# Editing a minibinder against a DRTGG domain-containing protein

Our target was a DRTGG domain-containing protein from Mesoaciditogaceae.

Target sequence: MLLSEITRIVEGKALWNFDDKDCDVCGATDMLSELLAVGRDGMLLISGMATSQLIKTADIVGVGGILIVRGKNIPEEMIELAKKYDIPLISTKLVMFTACGRLFCSGLSDINGTRFGY

Starting binder sequence: EQVFRLPVPRDNPDLHVLPEGKLGSPDDLVAAALVRKSDDTAELVVKAKIDGKRFDNRIELLRAEVVDGTLVVRVRRVGPDRITVAPSVEPLQ

Backbone model:
Amino acid sequence: MLLSEITRIVEGKALWNFDDKDCDVCGATDMLSELLAVGRDGMLLISGMATSQLIKTADIVGVGGILIVRGKNIPEEMIELAKKYDIPLISTKLVMFTACGRLFCSGLSDINGTRFGY
Amino acid sequence: EQVFRLPVPRDNPDLHVLPEGKLGSPDDLVAAALVRKSDDTAELVVKAKIDGKRFDNRIELLRAEVVDGTLVVRVRRVGPDRITVAPSVEPLQ
Repeated sequence: MLLSEITRIVEGKALWNFDDKDCDVCGATDMLSELLAVGRDGMLLISGMATSQLIKTADIVGVGGILIVRGKNIPEEMIELAKKYDIPLISTKLVMFTACGRLFCSGLSDINGTRFGY
Repeated sequence: EQVFRLPVPRDNPDLHVLPEGKLGSPDDLVAAALVRKSDDTAELVVKAKIDGKRFDNRIELLRAEVVDGTLVVRVRRVGPDRITVAPSVEPLQ
């Protein structure tokens, strides 16, 4: 699923001008230890954590994009770091459950390949 | 060589080192986490991005051997495609 379509589904906004690309796998967490341990290369990370540490951990893991939930104010330094690492960064006012629910029901899989209706 | 010190209190099962460290250039990143796998085991996960290459090292540990101590993790680059991770435990102060 293209990041542009993901953005529309969650009523979100892109925080910088990145190239559109596909993410088919999602992981949602607020814990950096969980992201490090179970995160997948190329996945969409869904999180409520608006910090530079999330961006650095996401870069080590190789995530394909980041969706920040709950309408958090995103520090400019976090946006600049996402640009530096070429990590798409999207925000939404939705709470994590609603963002996850819309994307899962739209056909994105979890990190183990589980999809809606399978 | 990069050395991380992870205090492992009984009541905090998920620990991590912030993704900073130096094994070569200033742009290299190293991060470590200790994550519970079962009642008796935890996994030490060490990931790095060095010269644009990503590394993932995992070591299973017995939780009884690390709880209420300090997990000392030594990370070294030993080749273009390999890092080593050497854990040891010190008692808390």

Nothing was measured at the bench: every structure and every effect on binding was a model's prediction.

## V35Q/A48L

We began with the V35Q/A48L candidate, whose predicted binding was far weaker than that of the starting design. On binder strand 3, V35 had rested against target S33, while A48 on strand 4 had only grazed target I60. Afterwards, the binder could not be placed reliably. Both edits added bulk, so crowding was a plausible cause.

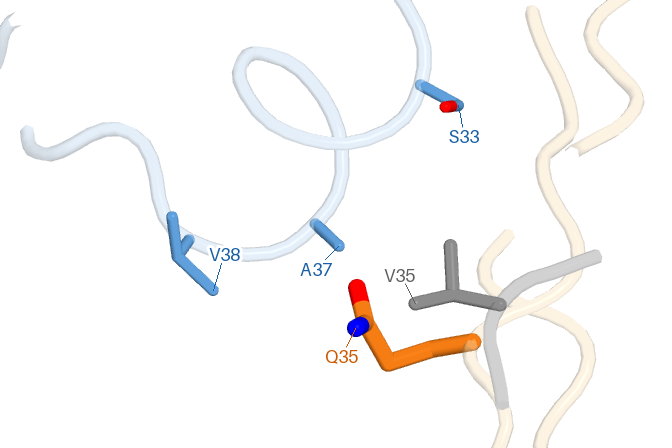
V35Q with target S33, A37 and V38; close-ups show the old side chain in gray, the new one in orange and target residues in blue. In every panel, a dashed line is a polar contact in that particular model; the discussion ignores those that don't recur across predictions.

## D14R/F55N

Under D14R/F55N, predicted affinity fell sharply. The binder's loop residue D14 had brushed target M31 and S33, and F55 on strand 5 had made no lasting contact. No dependable complex emerged. Reversing a charge beside the interface may have hurt, or losing an aromatic ring may have unsettled the binder's own fold.

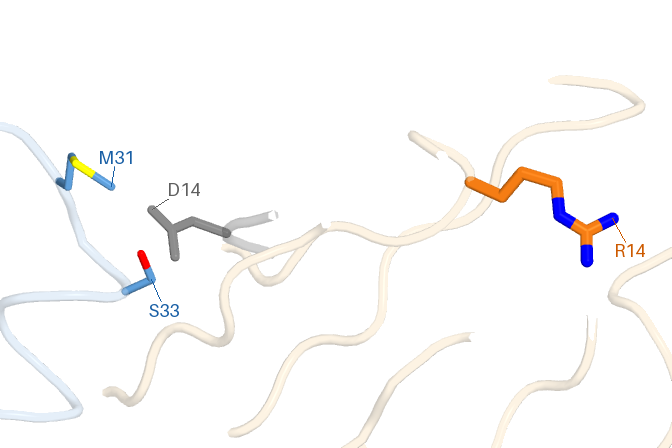
D14R, laid onto the earlier design's pose, with target M31 and S33.

## L29V/V30Y

L29V/V30Y was flagged for a predicted loss of affinity. On binder strand 3, L29 had lain against target K56 and I60, whereas the shorter valine kept only I60. Its neighbor at position 30 skimmed target I60 both before and after. Elsewhere, binder L18 gained target L32, and binder V45 lost target L36. The reduced packing may have outweighed that gain.

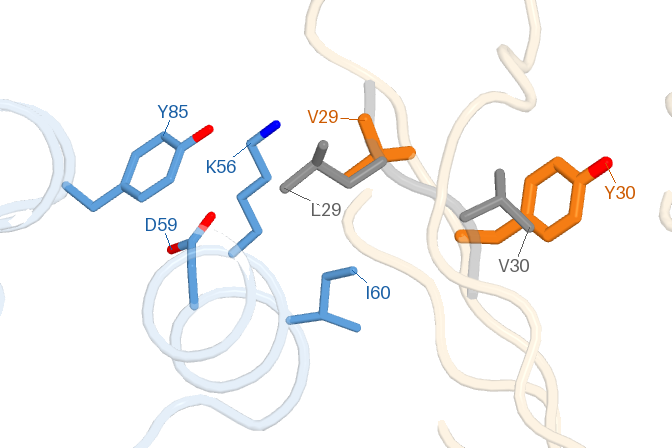
L29V/V30Y with target K56, D59, I60 and Y85.

## V45L/R58Q

Next came V45L/R58Q, and its modelled binding was much weaker than that of the best design so far, still the starting one. On binder strand 4, V45 had nestled against target L36 and A37, while binder R58 had hydrogen-bonded to the A37 backbone. The candidate's placement was uncertain. Leucine may have been too large here, or glutamine too short to replace arginine.

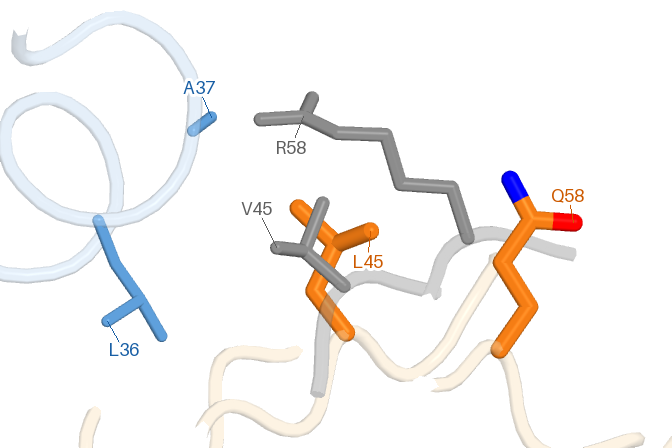
V45L/R58Q with target L36 and A37.

## A33I/R58W

With A33I/R58W, computed affinity dropped steeply. The small A33 on binder strand 3 had sat against target S33, and binder R58 had bonded to the backbone of target A37. No trustworthy arrangement remained. A branched isoleucine might have held the surfaces apart, and a rigid tryptophan could hardly have copied arginine's flexible reach.

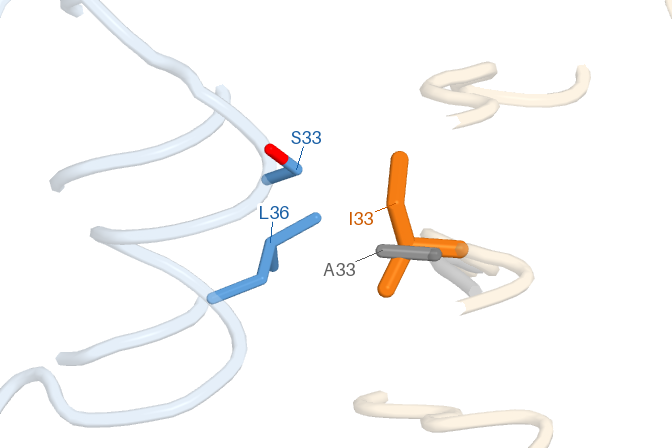
A33I with target S33 and L36.

## L15I/A31R

The prediction for L15I/A31R signalled an affinity loss. On binder strand 2, position 15 traded a faint contact with target S33 for packing against M31. On strand 3, R31 kept alanine's contact with target L36, reached I60 and hydrogen-bonded to T57. However, binder H16 lost target L32, and binder V45 lost target L36. Perhaps the long arginine made its contacts at the expense of the surrounding fit.

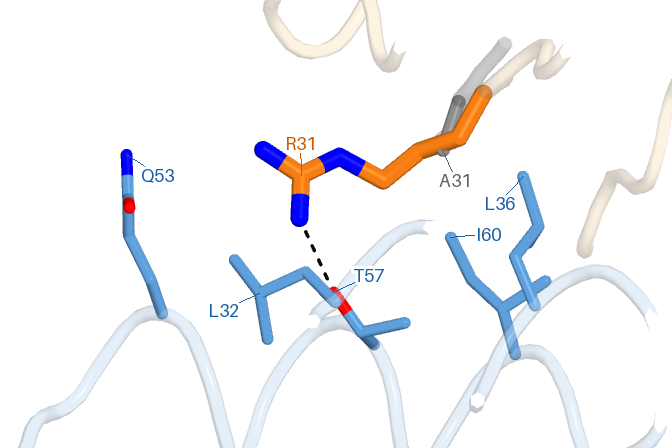
A31R with target L32, L36, Q53, T57 and I60.

## E20R/R54Y

For the E20R/R54Y candidate, expected binding was far weaker than for the best design so far. On binder strand 5, R54 had formed a salt bridge with target D59, hydrogen-bonded to the D59 and I60 backbones and touched G62. Tyrosine lacked the charge for that bridge, while E20R put a positive charge where the binder had grazed target K56. Either could explain why no convincing complex was found.

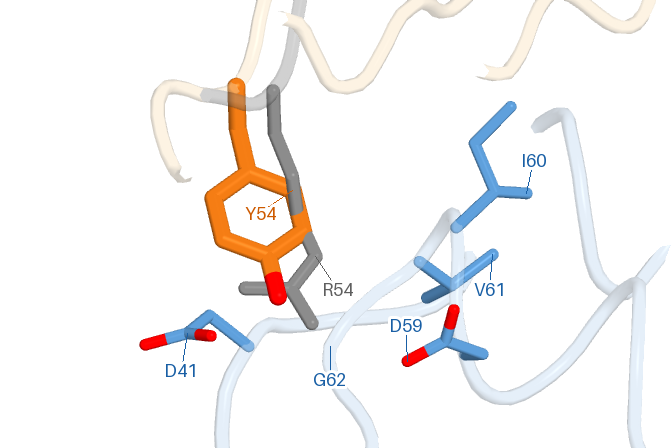
R54Y with target D41, D59, I60, V61 and G62.

## L29E/R54E

Under L29E/R54E, modelled affinity moved a long way down. Binder E29 kept target I60 and hydrogen-bonded to Y85, but lost K56 and lay against the acidic D59. Binder E54 gave up arginine's bonds and sat near target D41. Binder K47 also lost its bond to the target L36 backbone, although binder R58 gained packing with target A37. Repulsion between like charges probably contributed.

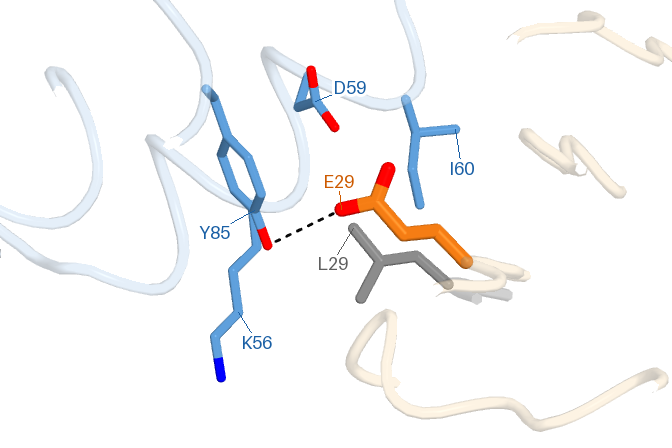
L29E with target K56, D59, I60 and Y85.

## V35N/K47Y

V35N/K47Y drew a flag for a large predicted loss of affinity. On binder strand 4, K47 had lain along target L36 and hydrogen-bonded to its backbone, while binder V35 had met target S33. The new binding geometry was unresolved. Tyrosine may have been a poor substitute for lysine's slender chain, and position 35 had again exchanged a nonpolar side chain for an amide.

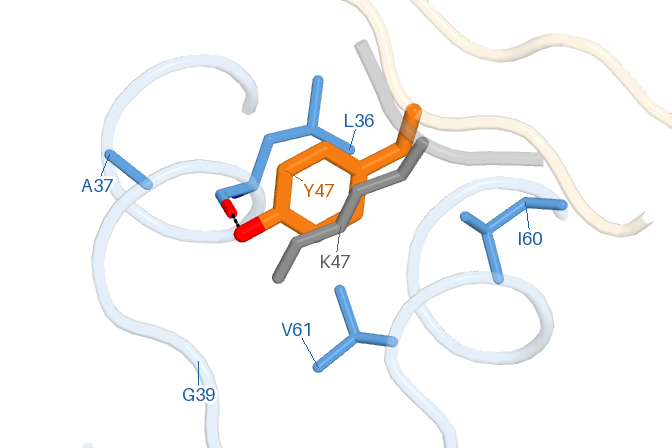
K47Y with target L36, A37, G39, I60 and V61.

## L18N/K49N

We then came to L18N/K49N, whose computed binding fell far short of the best design so far. Binder L18 had lightly touched target Q53, and K49 on strand 4 had formed a salt bridge with target D59. The candidate had no reliable placement. A neutral asparagine could not preserve that charge pair, which offered one explanation, though L18N may also have mattered.

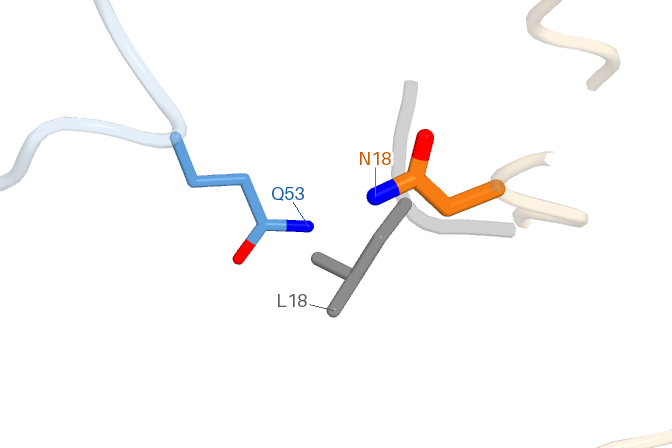
L18N with target Q53.

## E20D/L29I

With E20D/L29I, predicted affinity declined. On binder strand 2, the shorter D20 lost glutamate's slight contact with target K56. Binder I29 kept target I60 but also let go of K56. Both edits were chemically conservative, so reach and shape appeared to matter around this lysine.

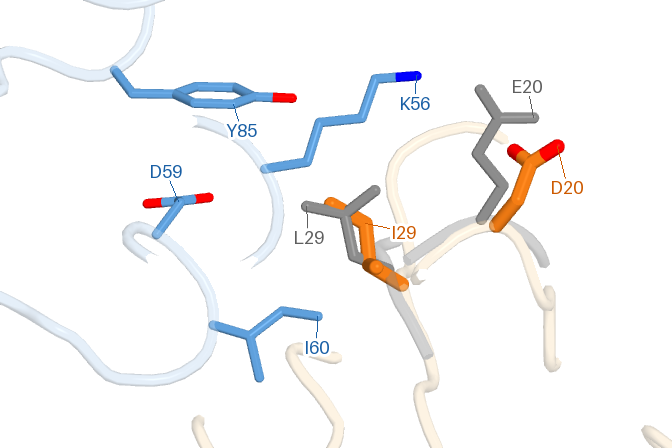
E20D/L29I with target K56, D59, I60 and Y85.

## A33K/K47R

The flag on A33K/K47R was a steep loss of modelled affinity. Binder A33 had fitted against target S33, and binder K47 had held target L36 through packing and a backbone hydrogen bond. The new complex was too uncertain to interpret. As with isoleucine, position 33 may have lacked room, but this candidate could not separate the two edits.

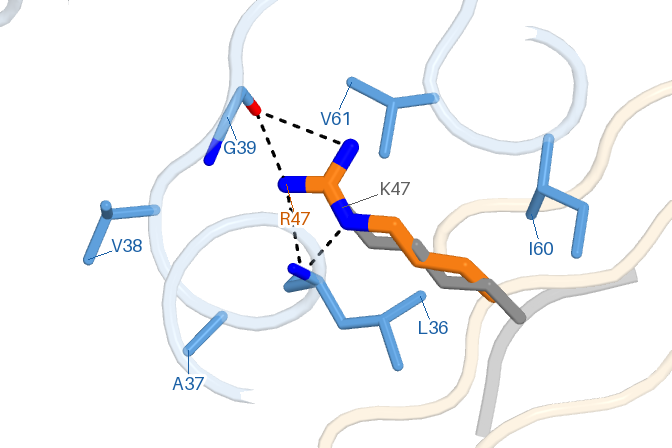
K47R with target L36, A37, V38, G39, I60 and V61.

## D27E/V45A

When D27E/V45A was assessed, its predicted binding was weaker than that of the best design so far. In a binder loop, E27 turned a marginal contact with target K84 into a salt bridge. But binder A45 scarcely reached target L36 and A37, which valine had covered. Binder A33 and R58 picked up packing with those two residues, respectively, yet the gains apparently did not repay the loss of valine.

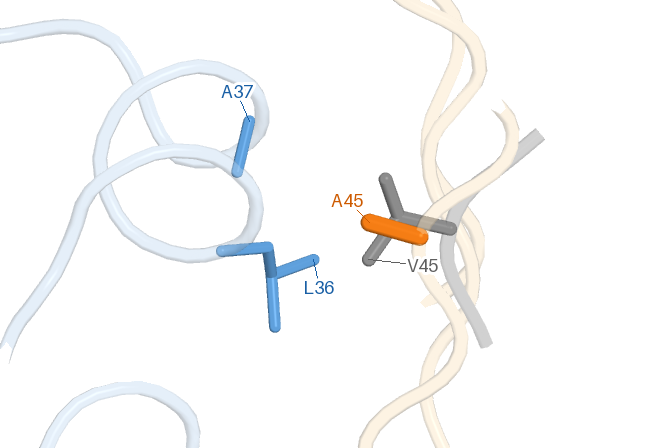
V45A with target L36 and A37.

## A31E/R54D

Under A31E/R54D, expected affinity plunged. Binder A31 had faced the hydrophobic target L36, and binder R54 had paired with target D59. No credible docking remained. Burying a carboxylate at position 31 was probably costly, as was putting another acid where arginine had met a negative charge.

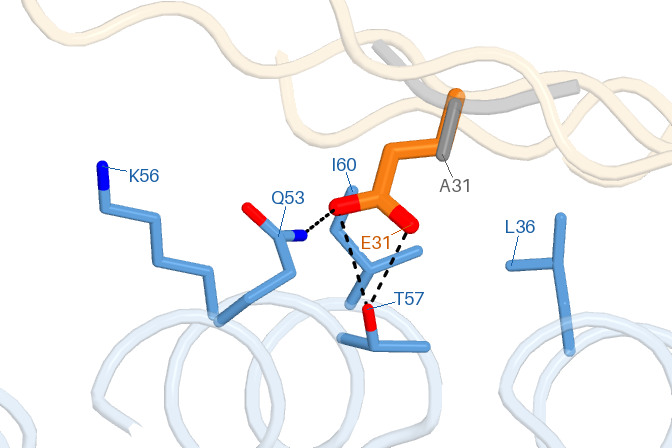
A31E with target L36, Q53, K56, T57 and I60.

## H16F/A32V

H16F/A32V was flagged for a large predicted gain in affinity. On binder strand 2, H16 had contacted target L32 and S33; F16 kept both and extended to L36 and T57. Binder position 32 only brushed target L36, before and after. A nonpolar ring beside the target's helical leucines seemed the likelier cause, although valine could also have steadied its strand. Both edits were carried forward in the new best design so far.

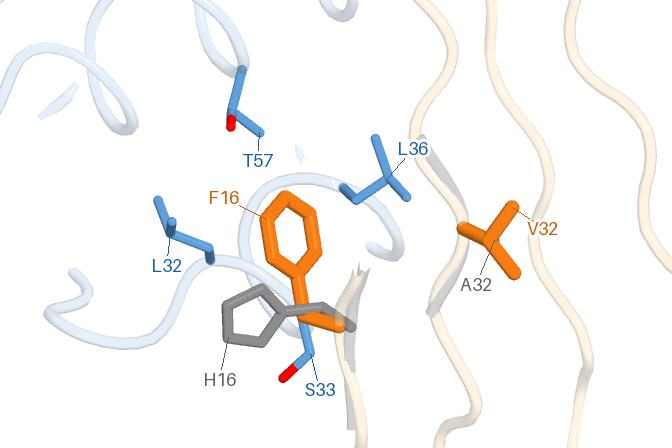
H16F/A32V with target L32, S33, L36 and T57.

## N57H/I83V

Built on that design, the N57H/I83V candidate showed far weaker computed binding. Neither binder position, 57 on strand 5 or 83 on strand 7, had a persistent target contact before or after. Binder V35 lost its packing against target S33, but the contacts did not readily explain so large a drop. The candidate was set aside.

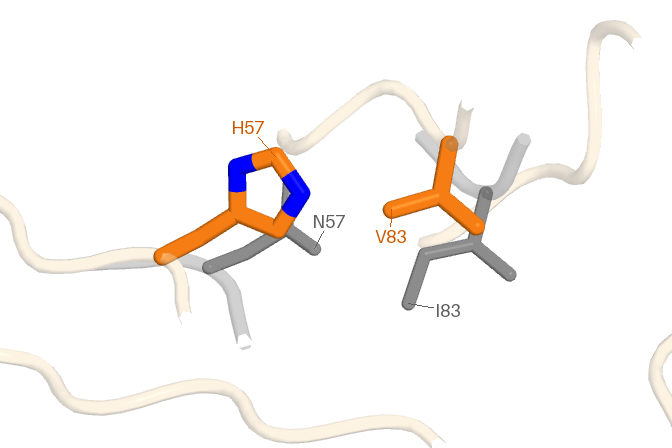
N57H/I83V, with no target residue close enough to be drawn.

## P19G/N57H

With P19G/N57H, predicted affinity rose above that of the best design so far, and both edits were kept. Neither binder position, 19 on strand 2 or 57, engaged the target steadily in either design. Binder L18 lost packing with target Q53, as did binder R54 with target G62, so the contacts left the gain unexplained. N57H had now appeared in both a loss and a gain, leaving its own effect unclear.

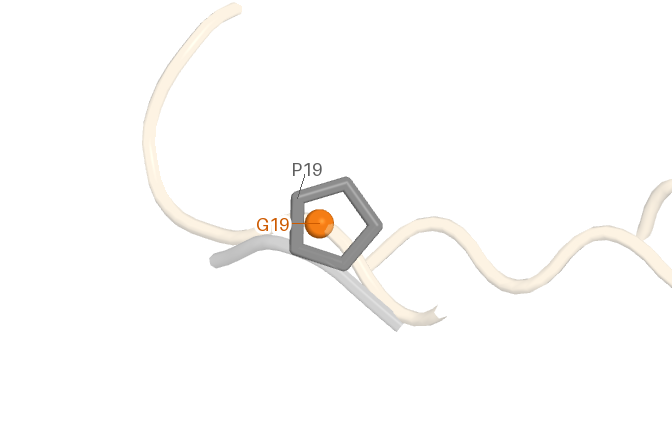
P19G, with no target residue close enough to be drawn.

## L29I/K47R

For L29I/K47R, the prediction signalled essentially unchanged affinity, and the best design so far stayed in place. This time binder I29 retained both of leucine's partners, target K56 and I60. Binder R47 preserved lysine's interactions with target L36, adding a backbone hydrogen bond to G39 and packing against V61. Binder D14 also gained a hydrogen bond to target S33. These extra contacts brought no clear benefit, but the result hinted that A33K had been the trouble in A33K/K47R, albeit in a different background.

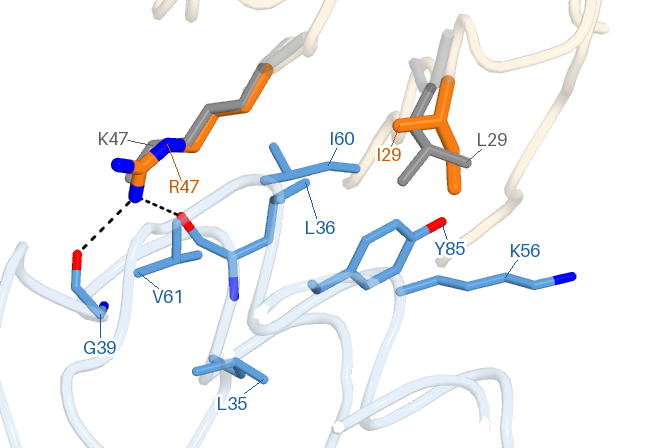
L29I/K47R with target L35, L36, G39, K56, I60, V61 and Y85.

## H16F/P19G/A32V/N57H

The best design overall carried H16F/P19G/A32V/N57H. It was predicted to bind far better than the starting design, and its interface was modelled with confidence.

Final binder sequence: EQVFRLPVPRDNPDLFVLGEGKLGSPDDLVAVALVRKSDDTAELVVKAKIDGKRFDHRIELLRAEVVDGTLVVRVRRVGPDRITVAPSVEPLQ

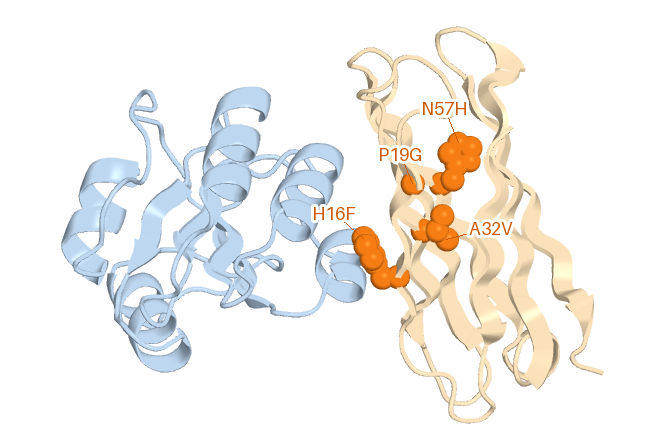
The whole final complex, with the target in pale blue, the binder in pale orange and side chains that differ from the start as orange spheres.

So what did this target want? The predictions favored binder strands that laid a closely fitting, nonpolar surface against its helices. Binder F16 met target L32, S33, L36, Q53 and T57. The binder's small A31 and A33, together with V35 and V45, covered target S33, L36 and A37, while binder L29 lay against target K56 and I60. Isoleucine was tolerated at position 29 in the candidate that kept both contacts.

Around that surface, the predictions favored complementary charges and long hydrogen-bond donors. Binder K49 and R54 paired with target D59, binder E20 with target K56, and binder D27 with target K84. The binder's K47, R54 and R58 bonded to the target backbone, and arginine also appeared acceptable at position 47.

Because edits came in pairs, the warnings remained inferences. The predictions disfavored candidates with bulky or charged residues at binder positions 31 and 33, amides at 35, a larger or smaller side chain at 45, or acids facing target D59. They also disfavored those that gave up the basic side chains at binder positions 47, 49, 54 and 58.